# Side-chain substitutions in a minibinder against a SKP1-like protein

The site on this SKP1-like protein from flowering plants (Mesangiospermae) posed a mixed chemical problem. Its helices and loops placed aliphatic and aromatic side chains among charged ones, many of them acidic, so a binder had to cover nonpolar surface while accommodating the charges beside it.

Target sequence: MADNKTGKKITLKSSDGEEFHVPEAAAKLSQTICNLIEDDWDQGFIPLPNVTATILSKVIEYCKKHTEAEEASKKEKSEEGSSSTAQDSSKAPAESLNEFDKNFIEVEQATLFDLILAANYLSVKGLLDLSCQKVADMIKGKSPEEIRKHFNIKNDFSPEEEEEIRRENQWAFD

Starting binder, a three-helix minibinder of 78 residues: SSRRRFRRLLRRIRKASEVFSEESDLFEAFWHLLKKIFDILKDDEDGIDGFLFVAEHFLEKVLRKAAASREEAERLRR

Predicted complex (target, then binder):
């Protein structure tokens, strides 16, 4: 961020009213926000009614880190890659971003699913792919019983409530 | 088969999106996510079976919330 001298700031407002001032380049990793910017949104902020402040802050963190890495990669010309293209032989920056992603997605399951929903709503493809891969990794190699236990499904309704809902919405259930 | 159960689950989610129009964004995101996860898991038979159980449970939970919200809204309109 410090070396982004021409970066414009975009103000995002979460569903619970918290404002975030985000570099335009980072915000544009969201196709949804990119489209809003192109429509000359003029309220001084872009409202995101489907994303809480807690989740939005994490999405912004992801977008900032990936934008910084992308811009750093562009500044390093081929000269440093002495034998190949800079992207192909990128050293610590590419490994650092992979480490960032790995640590970034180590979150509680509820947060993980909220990130999936937010990434889908905001059309942040890299975050959606990262989050879906994490769910798949949690599932691979486990028995069905292990998967059930791992996700720790808790039932917020009584058996009677479940039966009533099932009867009323039979068309939606087996 | 697991593919048959998966397709049935996708149809149920799509129908839920049509019935609960105020929650359609949620159900469409859920449909998309299930599809991506199943594409990743396609060769993991036990993974698919386990995840189908989790996905069906989650759908039930979301449907309960959507139905309760609809009932309360209808009650307030009276």
């Amino acid at each position: 961020m410090a070396d982004n001298k021409t970066g414009k700031k975009i103000t995002l407002k979460s569903s619970d009213g918290e404002e975030f001032h985000v570099p335009e380049a980072a915000a544009k990793l969201s196709q949804t926000i990119c489209n809003l910017i192109e429509d000359d949104w003029d309220q001084g902020f872009i409202p995101l009614p489907n994303v809480t402040a807690t989740i939005l802050s994490k999405v912004i963190e992801y977008c900032k880190k990936h934008t910084e890495a992308e811009e750093a990669s562009k500044k390093e010309k081929s000269e440093e890659g002495s034998s190949s293209t800079a992207q192909d032989s990128s050293k610590a920056p590419a490994e650092s971003l992979n480490e960032f992603d790995k640590n970034f997605i180590e979150v509680e399951q509820a947060t993980l699913f909220d990130l999936i929903l937010a990434a889908n709503y905001l059309s942040v493809k890299g975050l959606l792919d990262l989050s879906c891969q994490k769910v798949a990794d949690m599932i691979k190699g486990k028995s069905p019983e292990e998967i059930r236990k791992h996700f720790n499904i808790k039932n917020d309704f009584s058996p009677e409530e479940e039966e009533e809902i099932r009867r009323e919405n039979q068309w939606a259930f087996d | 088969s697991s593919r048959r159960r998966f397709r049935r689950l996708l149809r149920r989610i799509r129908k839920a999106s049509e019935v609960f129009s105020e929650e359609s964004d949620l159900f469409e995101a859920f449909w998309h996510l299930l599809k991506k996860i199943f594409d990743i898991l396609k060769d993991d038979e036990d993974g698919i079976d386990g995840f189908l159980f989790v996905a069906e449970h989650f759908l039930e939970k979301v449907l309960r919330k959507a139905a309760a919200s609809r009932e309360e809204a209808e009650r307030l309109r009276r």

All structures and binding outcomes below were estimated computationally, and none was measured. Each design was made from, and compared with, the best one up to that point, called the reference. Substitutions always refer to the binder.

## Design 1: Leu33→Trp + Gly50→Phe + Arg64→His

After Leu33→Trp + Gly50→Phe + Arg64→His, the binder showed a large loss in predicted affinity. In the reference, Leu33 in helix 2 lay against target Cys132. In helix 3, Gly50 grazed target Pro144 and Ile147, and Arg64 rested on target Phe157 and Ile165. The variant could not be placed reliably on the target. Two large new rings may have crowded the interface, but no single substitution could be blamed.

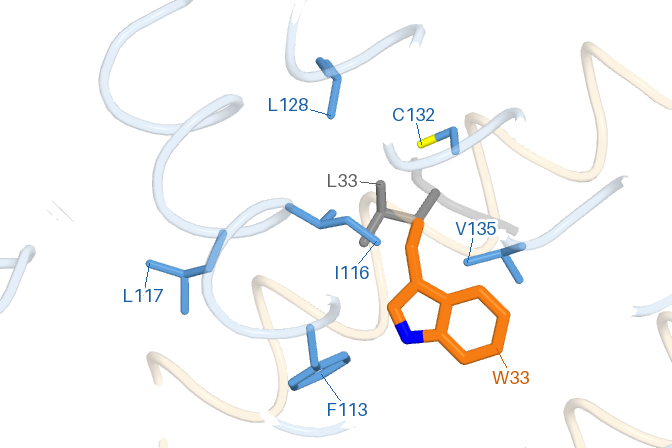
Leu33→Trp near target Ile116, Leu128 and Cys132, with the old side chain in gray, the new in orange and target residues in blue. Dashes in these pictures mark polar contacts in a single prediction; the text counts only contacts that most of the models share.

## Design 2: Arg12→Met + Leu41→Ala + Glu60→Phe

The predicted binding outcome for Arg12→Met + Leu41→Ala + Glu60→Phe was a loss. Arg12 in helix 1 had hydrogen-bonded to the backbone of target Ala172, Leu41 in helix 2 had covered target Ala136, Ile139 and Lys140, and Glu60 in helix 3 had paired with target Arg166. No dependable model of the complex emerged. Removing two polar interactions and shortening a packing side chain could each have contributed.

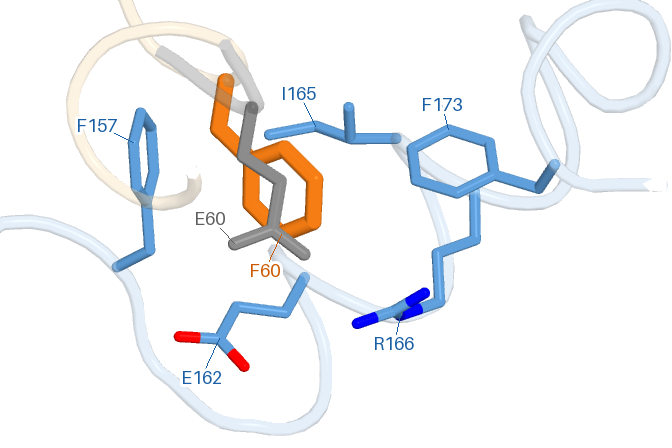
Glu60→Phe near target Phe157, Arg166 and Phe173.

## Design 3: Arg64→Gly

Swapping in Arg64→Gly gave a weaker predicted binder, whose position on the target was uncertain. Glycine removed the side chain that had lain across target Phe157 and Ile165. It also favors helices poorly, so both lost packing and a looser helix 3 were plausible causes.

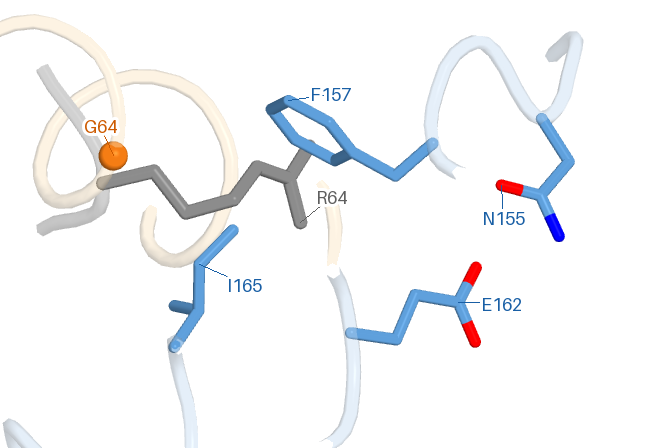
Arg64→Gly beside target Phe157 and Ile165.

## Design 4: Asp44→Asn + Gly50→Val + Phe51→Tyr

In the model, Asp44→Asn + Gly50→Val + Phe51→Tyr rendered the binder much less sticky toward the target. Loop residue Asp44 had hydrogen-bonded to the backbone of target Gly141, and Phe51 in helix 3 had contacted target Ile139. The new arrangement was unresolved. Both large losses so far involved enlarging Gly50, suggesting little room near target Pro144 and Ile147, although that change was not isolated.

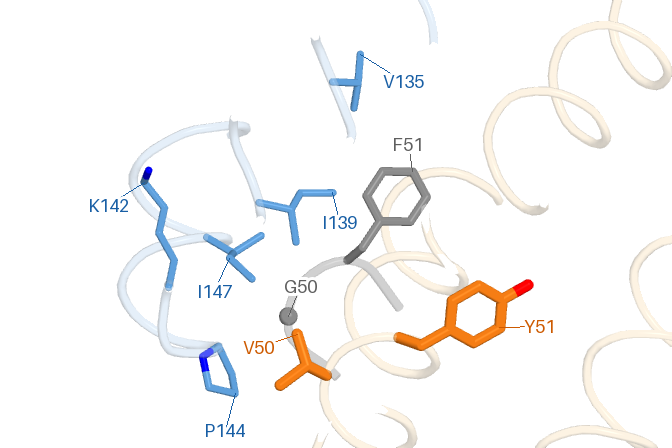
Gly50→Val + Phe51→Tyr near target Ile139, Pro144 and Ile147.

## Design 5: Arg12→Lys + Leu33→Ile + Val54→Ala

The Arg12→Lys + Leu33→Ile + Val54→Ala variant was predicted to be about as able to bind as the reference, and was not kept. Lys12 exchanged target Ala172 and Phe173 for Asn169, and Ile33 shifted from target Cys132 to Ile116. Ala54 in helix 3 gave up target Phe151 and only brushed Ile147 and Ile153. These positions apparently tolerated modest changes, unless opposing effects cancelled.

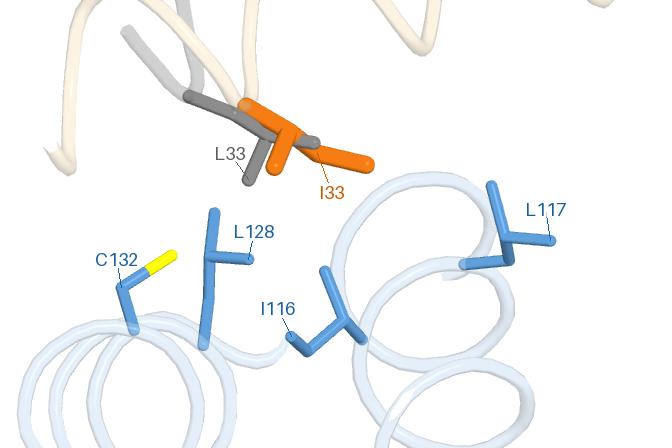
Leu33→Ile near target Ile116 and Cys132.

## Design 6: Ala29→Thr

After Ala29→Thr, predicted affinity fell relative to the reference. Ala29 in helix 2 had sat against target Leu117 and Asn120, and the variant yielded no trustworthy binding geometry. Threonine is larger, branched at its β-carbon and less suited to helices, so it probably fitted this close approach poorly.

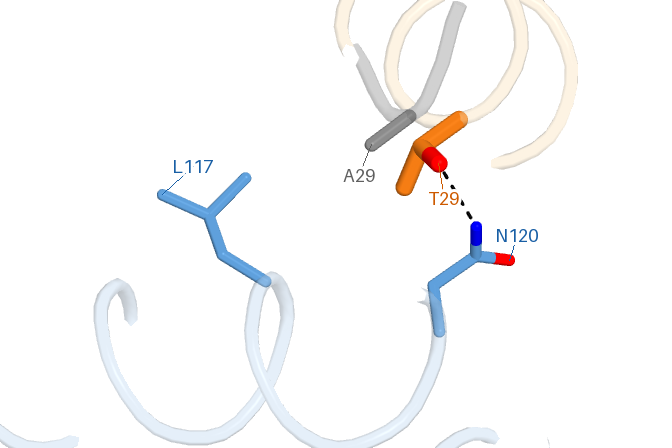
Ala29→Thr beside target Leu117 and Asn120.

## Design 7: Val19→Arg + Glu28→Asp + Phe58→Gln

For Val19→Arg + Glu28→Asp + Phe58→Gln, the computed binding outcome was a gain, and this design became the reference. None of the original residues had touched the target consistently. Arg19 in helix 1 now reached target Trp171, Asp28 in helix 2 hydrogen-bonded to target Asn120, and Gln58 in helix 3 lightly touched target Ile153. Binder Lys15 also paired with target Asp174, while Asp44 lost its hydrogen bond. Arginine's long chain and flat cationic tip suit a tryptophan ring, but the gain belonged to the set.

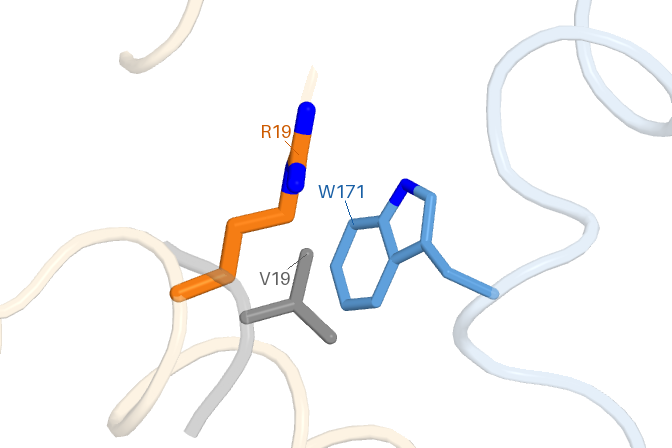
Val19→Arg beside target Trp171.

## Design 8: Arg11→Val + Ala29→Leu + His57→Phe

With Arg11→Val + Ala29→Leu + His57→Phe swapped in, the design ended up a far weaker predicted binder. Arg11 in helix 1 had made no lasting target contact, whereas His57 in helix 3 had lain against target Ile153 and Phe157. The complex could not be modelled with confidence. Given the threonine result, crowding by Leu29 was a reasonable suspect, though the other substitutions may have added to it.

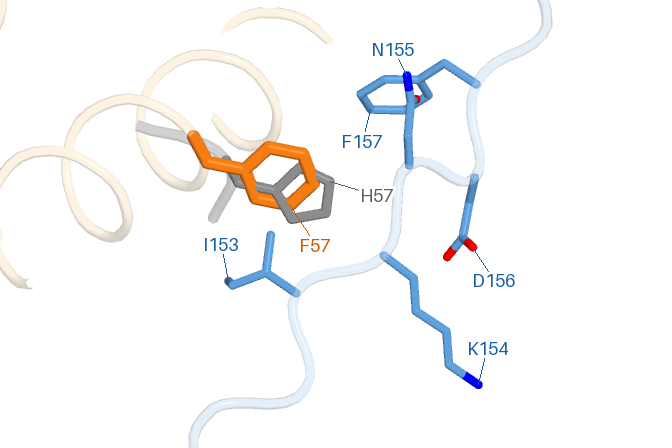
His57→Phe near target Ile153, Asp156 and Phe157.

## Design 9: Asp28→Lys + His57→Tyr + Glu60→Ile

Asp28→Lys + His57→Tyr + Glu60→Ile made the binder less sticky in the prediction. Lys28 lost the hydrogen bond to target Asn120. Tyr57 left target Ile153 and Phe157 for Lys154, bonding to its backbone, while Ile60 added target Phe157 and Glu162 to an existing contact with Ile165. Binder Arg64 gained a salt bridge to target Glu161, and Lys15 lost its own. The new contacts apparently did not compensate for those surrendered.

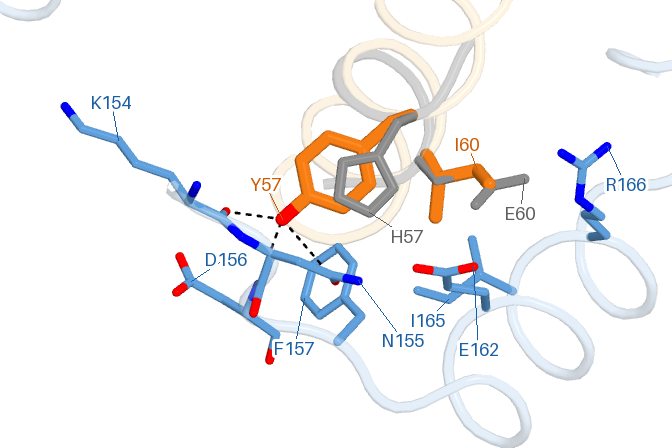
His57→Tyr + Glu60→Ile near target Lys154, Phe157, Glu162 and Ile165.

## Design 10: Asp25→Trp + Leu33→Ala + Glu60→Arg

The Asp25→Trp + Leu33→Ala + Glu60→Arg variant was expected to be far better able to bind, and it became the reference. Asp25 in helix 2 had scarcely reached the target, whereas Trp25 lay against target Asn50 and Tyr121 and hydrogen-bonded to Asn50. Ala33 largely withdrew from target Ile116 and Cys132. Arg60 moved from target Ile165 to Phe173, despite approaching the like charge of Arg166. Binder Arg12 regained its backbone bond to target Ala172.

The indole plausibly covered unused surface, and replacing two carboxylates may have suited this acidic site. The individual contributions were not separated.

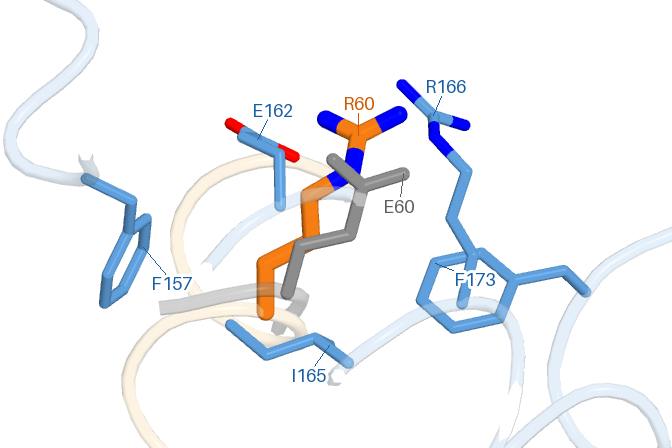
Glu60→Arg near target Glu162, Arg166 and Phe173.

## Design 11: Phe53→Ile

After Phe53→Ile, the binder showed a gain in predicted affinity, and the substitution was carried forward. Phe53 in helix 3 had contacted target Arg148 and Ile153; isoleucine kept Arg148 and engaged Pro144 and Ile147. Binder Ile40, Val54 and Arg60 gained packing on target Cys132, Ile139 and Phe157, respectively, while Asp28 lost its hydrogen bond and Asp46 and Asp49 left target Pro144. The compact side chain seemed to let the helices seat better.

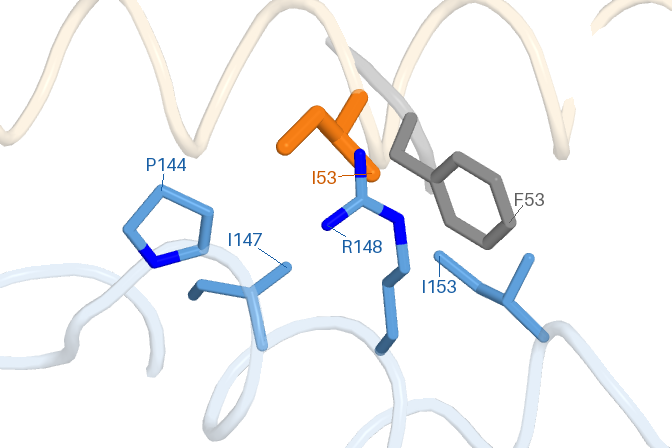
Phe53→Ile near target Pro144, Ile147 and Arg148.

## Design 12: Arg64→Phe

Against the new reference, the modelled binding outcome for Arg64→Phe was a loss. Phenylalanine retained the packing on target Phe157 and Ile165 but could not form the salt bridge to Glu161. Binder Ile40, Ile53 and Val54 also lost contacts, and Glu71 approached target Glu164 and Glu168. Together with the glycine result, this suggested that the position benefited from both a long nonpolar stem and a positive tip.

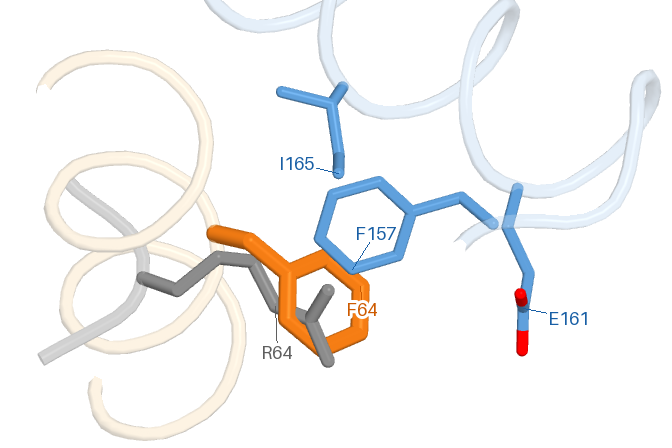
Arg64→Phe near target Phe157, Glu161 and Ile165.

## Design 13: Ala73→Leu

Swapping in Ala73→Leu gave predicted binding much like that of the reference, which was retained. Neither residue, late in helix 3, contacted the target steadily, so the added hydrophobic bulk had no partner. The hydrogen bond from Trp25 to target Asn50, which had lapsed in the reference, reappeared without evident benefit.

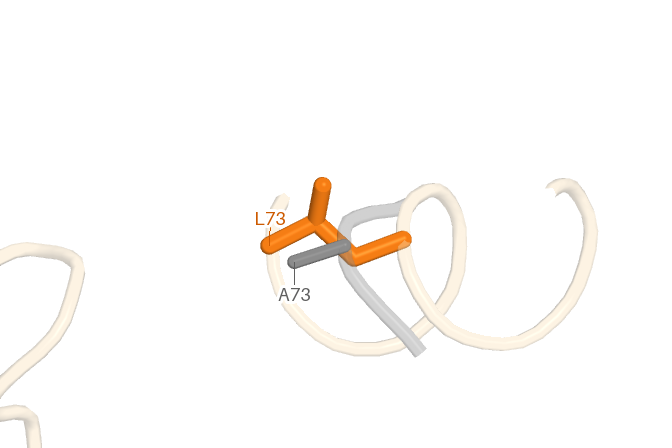
Ala73→Leu, with no target residue close enough to be drawn.

## Design 14: Lys65→Arg

In the model, Lys65→Arg left the binder no more or less sticky, and it was not adopted. Both side chains reached from helix 3 to form a salt bridge with target Asp114. Preserving the charge appeared to be sufficient.

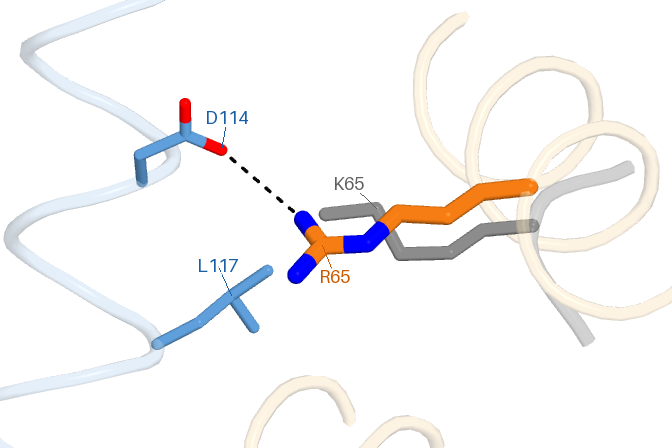
Lys65→Arg near target Asp114 and Leu117.

## Design 15: Leu63→Asp

The Leu63→Asp variant was predicted to be less able to bind. Leu63 in helix 3 had nestled against target Asn169, Trp171 and Phe173, whereas aspartate held no stable contact. Binder Lys15 and Ala16 also lost target Trp171, and Arg12 lost its packing on Ala172, although Asp28 and Asp44 recovered hydrogen bonds. A carboxylate probably disrupted the nonpolar cluster that held the target's C-terminal segment.

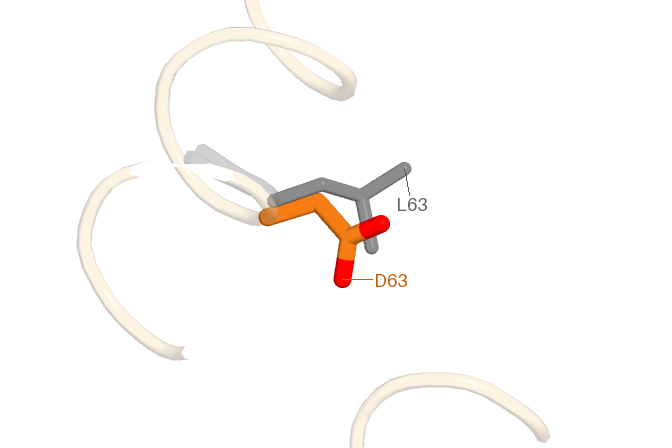
Leu63→Asp, with the old binder laid onto the new pose and no target residue close enough to be drawn.

## Design 16: Lys15→Arg

After Lys15→Arg, predicted affinity was on a par with the reference, which stayed in place. Both residues lay along target Trp171 from helix 1, and no other contact changed. Either long cationic side chain seemed adequate beside the ring.

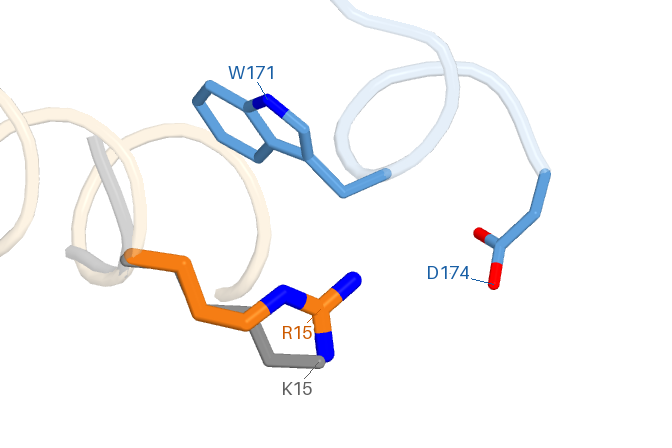
Lys15→Arg near target Trp171 and Asp174.

## Design 17: Glu23→Gln

The computed binding outcome for Glu23→Gln was a wash, and glutamate was retained. Neither side chain engaged the target consistently from this loop between helices 1 and 2. Removing a negative charge outside the interface thus brought no evident advantage.

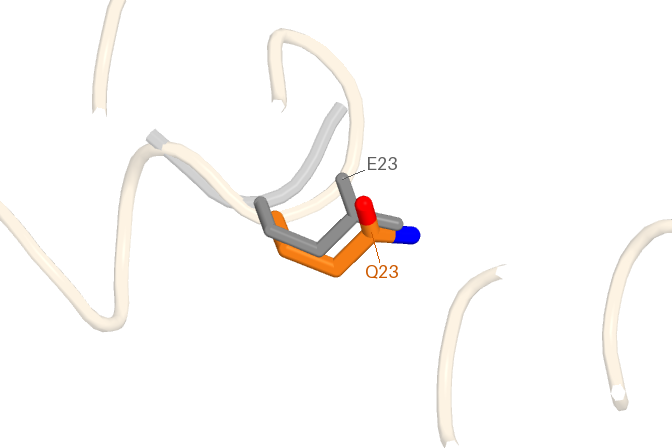
Glu23→Gln, with no target residue close enough to be drawn.

## Design 18: Arg19→Lys + Val54→Ile + Lys65→Glu

Introducing Arg19→Lys + Val54→Ile + Lys65→Glu gave a weaker predicted binder. Lys19 kept target Trp171, and Ile54 added target Ile147 and Ile153 to its contacts with Ile139 and Phe151. However, neighboring Ile53 lost target Pro144 and Ile147, and Glu65 forfeited the salt bridge to target Asp114. Charge reversal, crowding at position 54, or both could have been responsible.

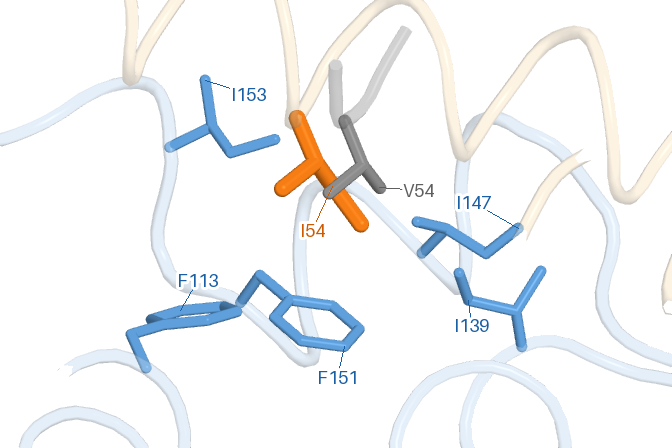
Val54→Ile among target Ile139, Ile147, Phe151 and Ile153.

## Final design

Design 11 was the best overall and was predicted to bind far better than the start, with a confidently modelled interface. It carried Val19→Arg + Asp25→Trp + Glu28→Asp + Leu33→Ala + Phe53→Ile + Phe58→Gln + Glu60→Arg.

Final sequence: SSRRRFRRLLRRIRKASERFSEESWLFDAFWHALKKIFDILKDDEDGIDGFLIVAEHQLRKVLRKAAASREEAERLRR

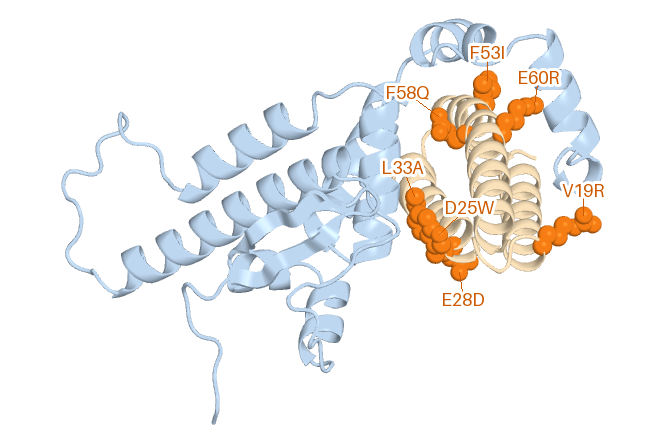
The final complex, with the target in pale blue, the binder in pale orange and side chains that differ from the start as orange spheres.

## What the target wants from a binder

The predictions favored a closely fitted nonpolar core. Binder Ile37, Ile40, Leu41, Phe51 and Val54 covered the target surface from Cys132 to Phe151, and position 53 did better with isoleucine than phenylalanine. Position 29 favored a small alanine. Glycine at 50, alanine at 33 and tryptophan at 25, against target Tyr121, were supported only by combined substitutions.

Target Trp171 was surrounded by binder Lys15, Ala16, Arg19, Phe20 and Leu63, with Arg12 bonding to the nearby backbone; position 63 favored a hydrophobic side chain. Long cationic residues suited the acidic patches: in the final model, binder Lys36, Arg60, Lys61, Arg64 and Lys65 paired with target Asp129, Glu162, Asp156, Glu161 and Asp114, respectively. His57 also hydrogen-bonded to target Asp156.

The predictions argued against extra bulk at 29, a carboxylate at 63 and replacing Arg64. Less certainly, they disfavored enlarging Gly50, replacing His57 with a larger ring and reversing the charge at 65.